The target is an Hpt domain-containing protein from Candidatus Magnetobacterium casensis.

Target sequence: MAFEEDDEVIATYIEETSDRLDEIEDTLLGIHRTSRQEQEALLHGIFRCAHSIKAGANLLNLKHIEAISHSMENVLQFFRQHRHLPDEDAVTVLLSAIDGIRDLLRDIRVGRTSNISPAGVVSIVERLNMLMGQLHKP

Starting nanobody (VHH), numbered sequentially along the chain: QVQLQESGGGLVQAGGSLRLSCAASGSISSFNYLGWYRQAPGKQRELVAVIVNGVIIYADSVKGRFTISRDNAKNTVYLQMDSLRPEDTAVYYCNAIRTGPTFSQYWGQGTQVTVSS

The two are predicted to dock like this:
Amino acid sequence: MAFEEDDEVIATYIEETSDRLDEIEDTLLGIHRTSRQEQEALLHGIFRCAHSIKAGANLLNLKHIEAISHSMENVLQFFRQHRHLPDEDAVTVLLSAIDGIRDLLRDIRVGRTSNISPAGVVSIVERLNMLMGQLHKP
Amino acid sequence: QVQLQESGGGLVQAGGSLRLSCAASGSISSFNYLGWYRQAPGKQRELVAVIVNGVIIYADSVKGRFTISRDNAKNTVYLQMDSLRPEDTAVYYCNAIRTGPTFSQYWGQGTQVTVSS
Repeated sequence: MAFEEDDEVIATYIEETSDRLDEIEDTLLGIHRTSRQEQEALLHGIFRCAHSIKAGANLLNLKHIEAISHSMENVLQFFRQHRHLPDEDAVTVLLSAIDGIRDLLRDIRVGRTSNISPAGVVSIVERLNMLMGQLHKP
Repeated sequence: QVQLQESGGGLVQAGGSLRLSCAASGSISSFNYLGWYRQAPGKQRELVAVIVNGVIIYADSVKGRFTISRDNAKNTVYLQMDSLRPEDTAVYYCNAIRTGPTFSQYWGQGTQVTVSS
């Protein structure tokens, strides 16, 4: 019973997180074509998606997903707070973070660690942190 | 400015142990990224172990043999290295990042670890 509930919870998390990542990606690729009025709601929405991914990863002790999603959330919070759209470089870094989480979800589903290494996870986190450094420059 | 100073490197036989220390000149409690990297001659710098946002991540090649830890009271990050192998021979670097209102990144100068067979 407890063993079966853990499997169902993890499977649900994978499915919901895949949907949230698709939403973040679609928004990042299309937000420049939306009205100024729509952009605030879209930035808030993708921030909430990243927050939900991080919270679920924390609850389920998925450390690598938590590390990436925490740093991704910080970047998305910056854009939401300053009402600034991410430029091409920021989008590229955010998309690679999304792909990193997708690789981690795939590894959980198949029980392997062949899609992304610990070094790959840290590299993504480093790039998100470096982006935060650039964003805070006057 | 925070300065990072590594110590504890040296020559050790395979199967032996070393403990590296990275002493910071200021508080490390506000750093959200603390870690160890290494670089062998002719190779690119590679991850060894990091503590990022409270999460510990190890490279596959050292998992189970190395342990990273921090002591905020002493402003020091440690790397306990057990079951050392010749392929662990490298210069080990300490790295710290703070991403709060002001971004800061620091590297130490490195400490040599040599593992003989």

All structures and outcomes are computed, not measured, and each effect comes from comparing predicted interfaces.

Trial 1 combines Val55Pro in CDR2 with Phe103Leu in CDR3. The starting binder has no reliable pose, so neither original residue has assignable contacts. Once the pair is introduced, the nanobody becomes a weaker binder in the prediction. Its placement stays uncertain, leaving no structural explanation, and the starting design remains the parent.

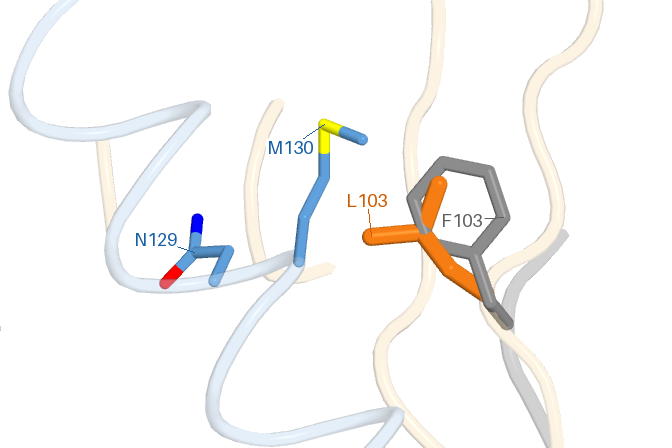
Phe103Leu near target Asn129 and Met130, with the old binder laid onto the new pose (old side chain gray, new one orange, target residues blue). In every panel, a dashed line is a polar contact in that particular model; only those that persist from model to model count as bonds in the text.

Trial 2 makes Ile97Asp in CDR3, again at a position without defined contacts. The variant shows far better predicted binding and becomes the parent. The binder now settles against the target's helices, with Asp97 close to target Glu126. Like charges should repel, so this contact does not explain the gain.

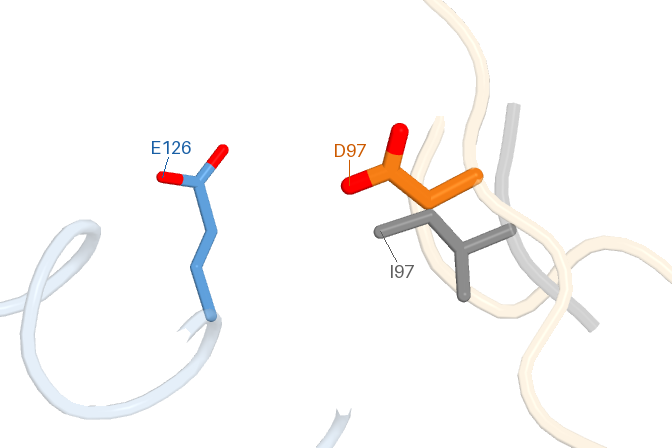
Ile97Asp beside target Glu126.

Trial 3 pairs Tyr33Asp in CDR1 with Asn53Asp in CDR2. Tyr33 lies against target Val122 and Glu126 and hydrogen-bonds to the latter. Asn53 rests on target His70 and hydrogen-bonds to Ser71 and the Ala67 backbone. The variant's modelled grip on the target loosens sharply, and the parent is kept. No dependable pose survives. A carboxylate at 33 would face an acidic residue, and one at 53 would lack the amide's hydrogen-bond donor, so either could be responsible.

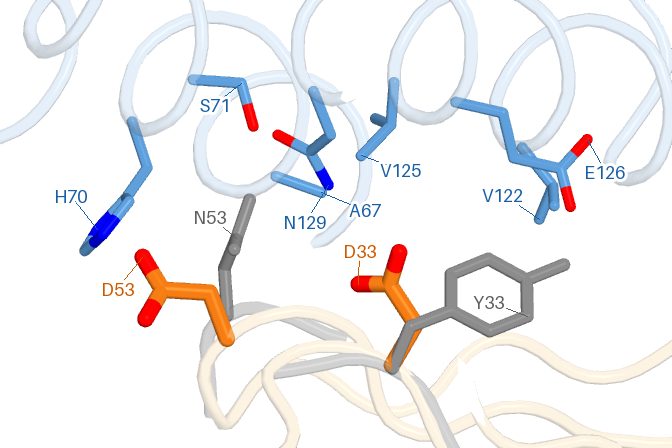
Tyr33Asp and Asn53Asp, laid onto the parent's pose, with target Ala67, His70, Ser71, Val122 and Glu126.

Trial 4 tests Val55Met, where the CDR2 valine leans on target Lys63 and Glu66. With methionine in place, the nanobody is predicted to be a much weaker binder, and the mutation is dropped. The pose becomes uncertain. A compact, branched side chain may fit against the aliphatic stems of these charged residues better than a long, flexible one.

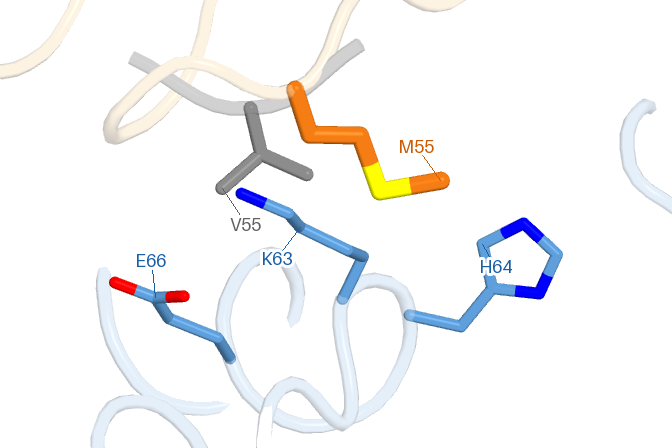
Val55Met with target Lys63, His64 and Glu66.

Trial 5 introduces Phe103Tyr at a CDR3 ring that touches target Asn129 and Met130. The variant shows better computed binding and is carried forward. Tyrosine keeps those contacts and also reaches target Gly133. The added reach may help, or a polar tip may simply suit this location better than a wholly nonpolar ring.

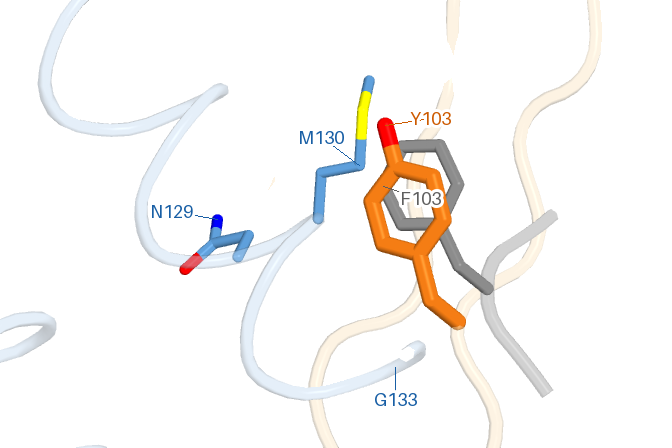
Phe103Tyr with target Asn129, Met130 and Gly133.

Trial 6 combines Asn53Tyr and Ala59Leu in CDR2. Asn53 engages target Ala67, His70 and Ser71, while Ala59 only grazes target Pro118. The predicted grip loosens greatly, and the parent stands. The binder can no longer be placed with confidence. A bulky ring probably cannot reproduce the asparagine's hydrogen bonds, although the larger residue at 59 may also contribute.

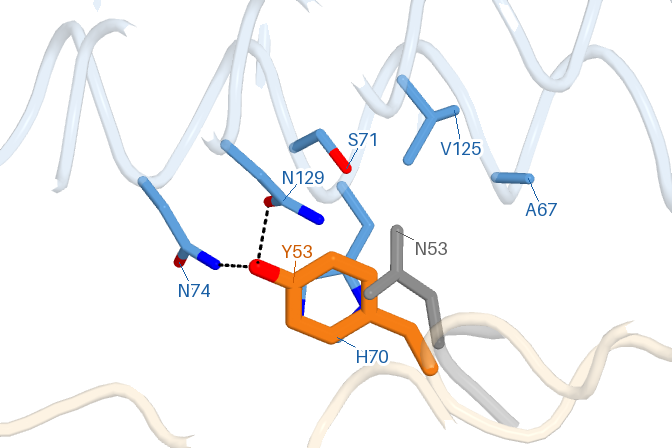
Asn53Tyr with target Ala67, His70, Ser71 and Asn74.

Trial 7 makes Val55Asn, replacing a valine that in this parent contacts target Lys63, Glu66 and Ala67. Once it is introduced, the nanobody becomes a far weaker binder in the model, and the parent is retained. Again no trustworthy pose emerges. Asparagine is close to valine in size, so together with the methionine result this suggests a need for both compact shape and nonpolar character.

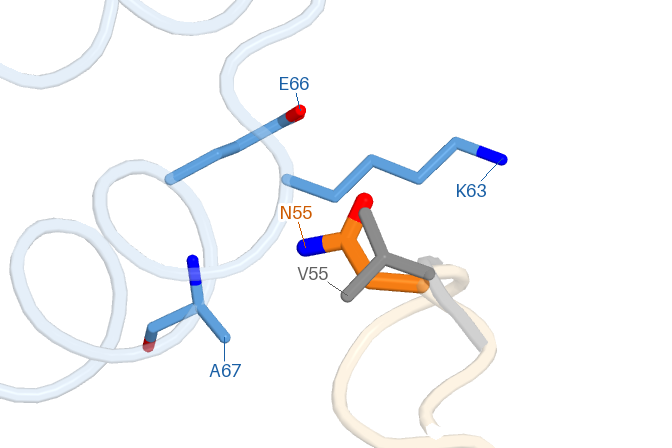
Val55Asn, laid onto the parent's pose, with target Lys63, Glu66 and Ala67.

Trial 8 joins Tyr33Phe in CDR1 to Pro101Gly in CDR3. Tyr33 covers target Val122 and donates a hydrogen bond to Glu126, which it also lies against. Pro101 just brushes target His136. The variant shows better predicted binding, and both mutations enter the parent. Phe33 keeps the packing without the hydrogen bond, and Gly101 lightly touches target Gly133 and His136. Framework Tyr37 also loses its hydrogen bond to target Glu126. These bonds appear dispensable, but the gain cannot be assigned to either the less polar ring or the more flexible loop.

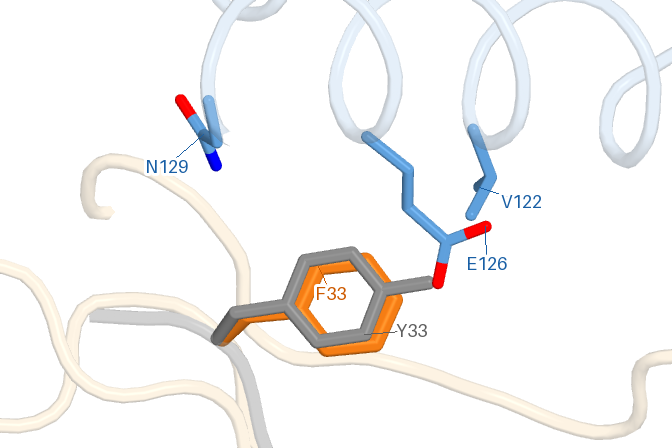
Tyr33Phe with target Val122, Glu126 and Asn129.

Trial 9 tests Ile57Leu in CDR2, where isoleucine sits against target His64, Pro118 and Val122. The variant's computed grip loosens markedly, and the parent is unchanged. Leu57 keeps His64 and reaches target Val121, but leaves Pro118 and Val122. Elsewhere, binder Val55 loses target Ala67 and binder Asp60 loses Pro118, while binder Asn32 gains a hydrogen bond to target Asn129 and binder Val52 meets target Val125. In this parent, moving the side-chain branch seems to shift the binder at the expense of packing around Pro118.

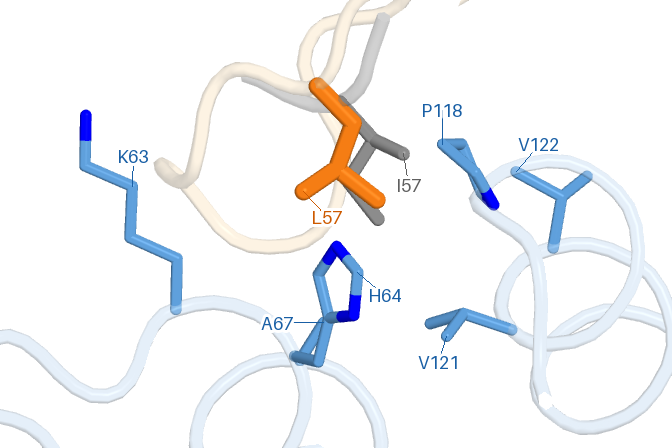
Ile57Leu with target His64, Pro118, Val121 and Val122.

Trial 10 makes Phe33Ile, exchanging the CDR1 ring that rests on target Val122 and Glu126. With this mutation the nanobody is predicted to become a tighter binder, and the variant is the new parent. Ile33 keeps those contacts and adds target Val125. Binder Val52 now meets target Ala67 and Val125, and binder Asn32 hydrogen-bonds to target Asn129, although binder Ile57 gives up Val122 and binder Asp60 gives up Pro118. The smaller, branched side chain probably nests better among the target's valines and lets its neighbors approach.

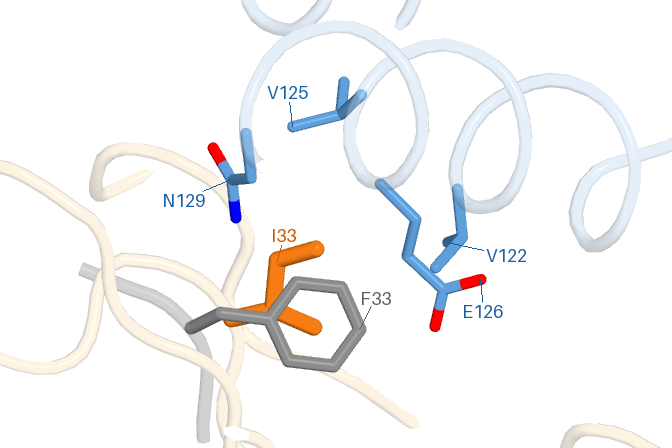
Phe33Ile with target Val122, Val125, Glu126 and Asn129.

Trial 11 pairs Asn32Tyr in CDR1 with Thr99Asn in CDR3. Asn32 hydrogen-bonds to target Asn129, while Thr99 touches the same residue and bonds to its backbone. The variant shows much poorer modelled binding and is set aside. Tyr32 still bonds to Asn129 and presses against it and target Val125, but Asn99 only skims target Asn74. Binder Ile33 loses target Val122 and binder Val52 loses target Ala67, while binder Ile57 and Asp60 regain the contacts lost in trial 10. The large ring may pry the central packing apart, though this trial does not separate the mutations.

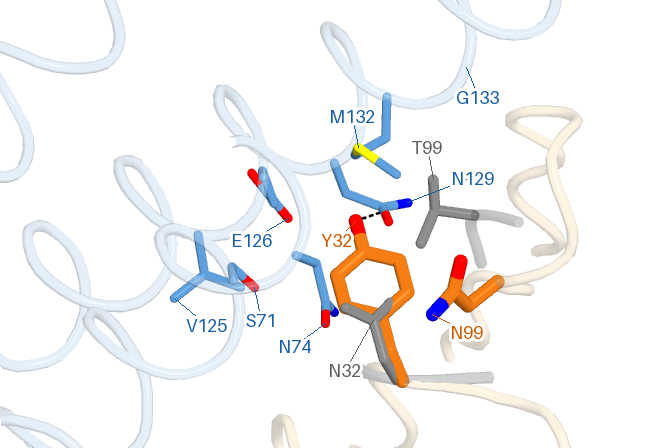
Asn32Tyr and Thr99Asn with target Asn74, Val125 and Asn129.

Trial 12 introduces Tyr103Gln, removing the CDR3 ring from target Asn129 and Met130. The predicted grip neither tightens nor loosens appreciably, and Tyr103 stays. Gln103 has no persistent target contact. Binder Asp97 gains a hydrogen bond to target Asn129, and binder Thr99 trades its backbone bond for contact with target Met132. The ring thus seems replaceable, perhaps because the loop compensates, and trial 5 may owe more to polarity than to packing.

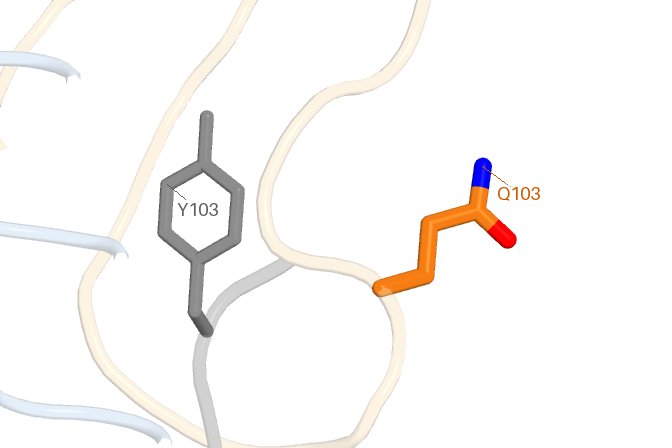
Tyr103Gln, with the old binder laid onto the new pose and no target residue close enough to be drawn.

Trial 13 tests Thr99Asn alone, at the threonine that touches target Asn129 and bonds to its backbone. Once it is introduced, the nanobody is computed to be neither a tighter nor a weaker binder, and the parent is kept. Asn99 stays against Asn129 without the hydrogen bond, which therefore seems to contribute little. The loss in trial 11 now points to Asn32Tyr, by itself or in combination.

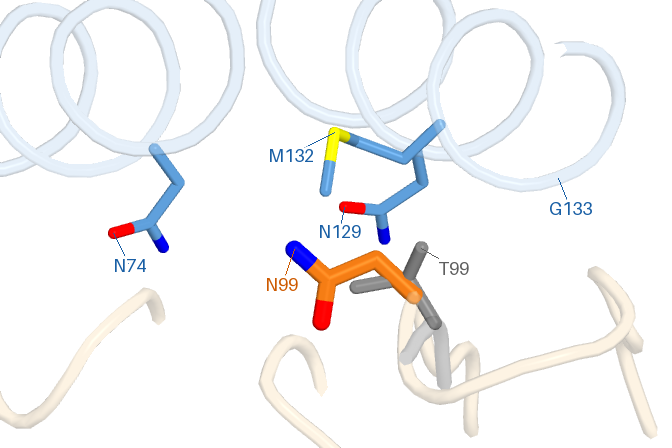
Thr99Asn with target Asn74, Asn129, Met132 and Gly133.

Trial 14 isolates Asn53Asp, at the CDR2 amide that contacts target His70 and bonds to Ser71 and the Ala67 backbone. The variant shows far poorer predicted binding and is not adopted. The binder takes a different pose, in which Asp53 scarcely reaches target Lys63. Aspartate has nearly the same shape as asparagine but is charged and cannot donate a hydrogen bond to a backbone carbonyl, which probably removes an anchor.

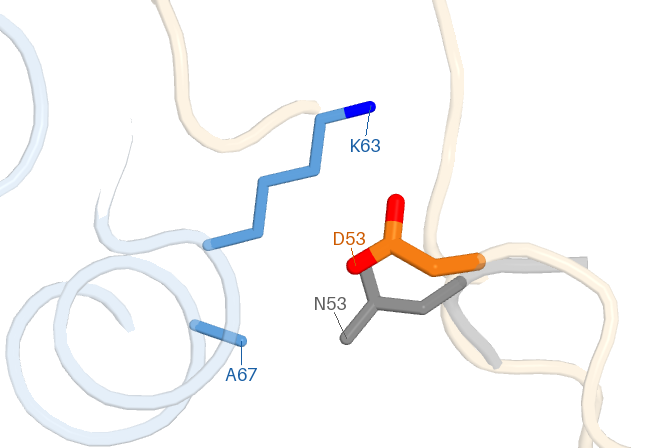
Asn53Asp near target Lys63 and Ala67, with the old binder laid onto the new pose.

Trial 15 returns to Ile57Leu, with the isoleucine now against target His64, Pro118 and Val121. The variant's modelled grip tightens, and it becomes the parent. Leu57 retains these contacts and adds target Lys63. Binder Val50 gains target Val122 as framework Leu47 loses it, binder Asp97 comes to rest on target Glu126, and binder Thr99 loses its backbone bond to target Asn129. The parent differs from that of trial 9 only by Phe33Ile, so the smaller residue at 33 likely seats the binder in a way that lets leucine fit without leaving Pro118.

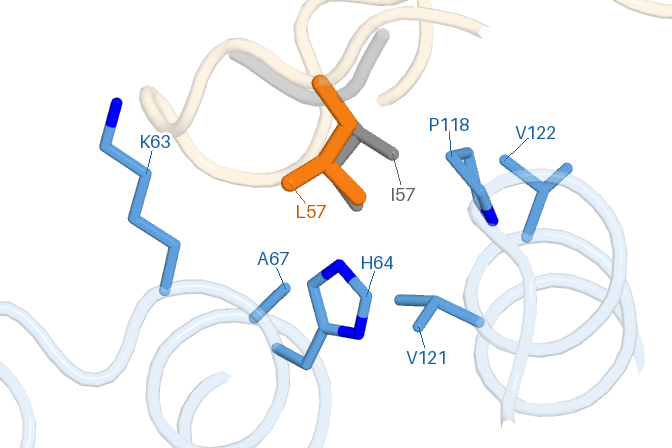
Ile57Leu with target Lys63, His64, Pro118 and Val121.

Trial 16 makes Gln105Arg, where the CDR3 glutamine hydrogen-bonds to target Glu126. With arginine, the nanobody is expected to bind about as tightly as before, and Gln105 is retained. Arg105 forms a salt bridge with Glu126. The cost of desolvating the charges and ordering a long side chain may cancel any advantage over the hydrogen bond.

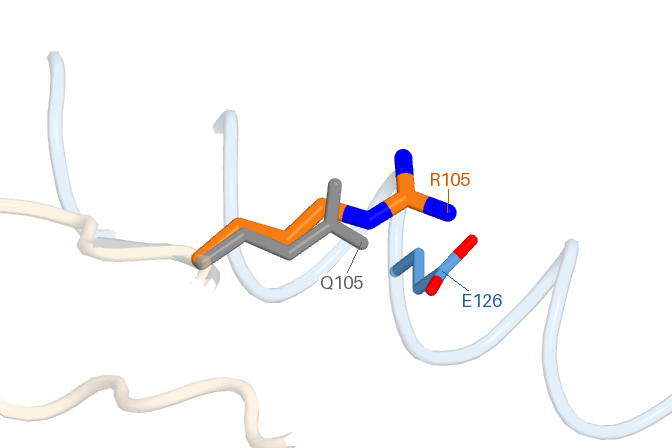
Gln105Arg with target Glu126.

The best design overall is that of trial 15, carrying Tyr33Ile, Ile57Leu, Ile97Asp, Pro101Gly and Phe103Tyr. It has a confidently modelled interface and far better predicted binding than the start.

Final sequence: QVQLQESGGGLVQAGGSLRLSCAASGSISSFNILGWYRQAPGKQRELVAVIVNGVILYADSVKGRFTISRDNAKNTVYLQMDSLRPEDTAVYYCNADRTGGTYSQYWGQGTQVTVSS

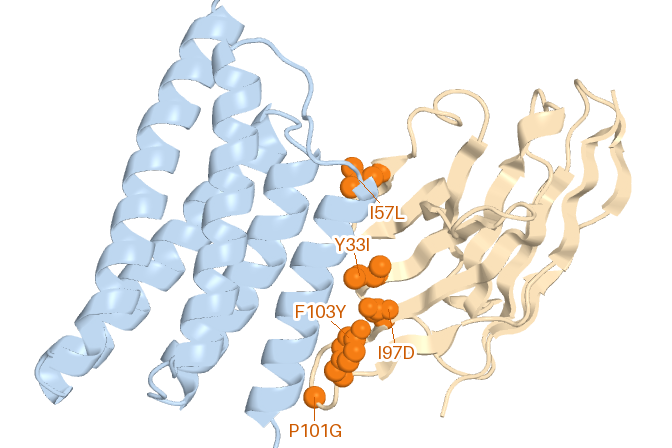
The final complex, with the target pale blue, the binder pale orange and side chains that differ from the start as orange spheres.

The predictions favor a binder that covers the target's nonpolar patch of Ala67, Pro118, Ala119, Val121, Val122 and Val125 with aliphatic side chains. Binder Ile33, Leu47, Val50, Val52 and Leu57 do this, with isoleucine preferred to phenylalanine at 33 and leucine favored at 57 only once that exchange is made. Beside the patch, the models favor a compact, nonpolar Val55 against target Lys63 and Glu66, and the neutral amide of Asn53 at target Ala67, His70 and Ser71. The small, polar Asn32 is best kept facing target Asn129.

In CDR3, aspartate is strongly favored over isoleucine at 97, despite nearby target Glu126 and for reasons the contacts leave open. The rest of the loop is more permissive: threonine or asparagine serves at 99, tyrosine or glutamine at 103, and glutamine or arginine at 105. The predictions argue against aspartate at 53, methionine or asparagine at 55 and, less certainly because they were tested only in pairs, bulky rings at 32 or 53.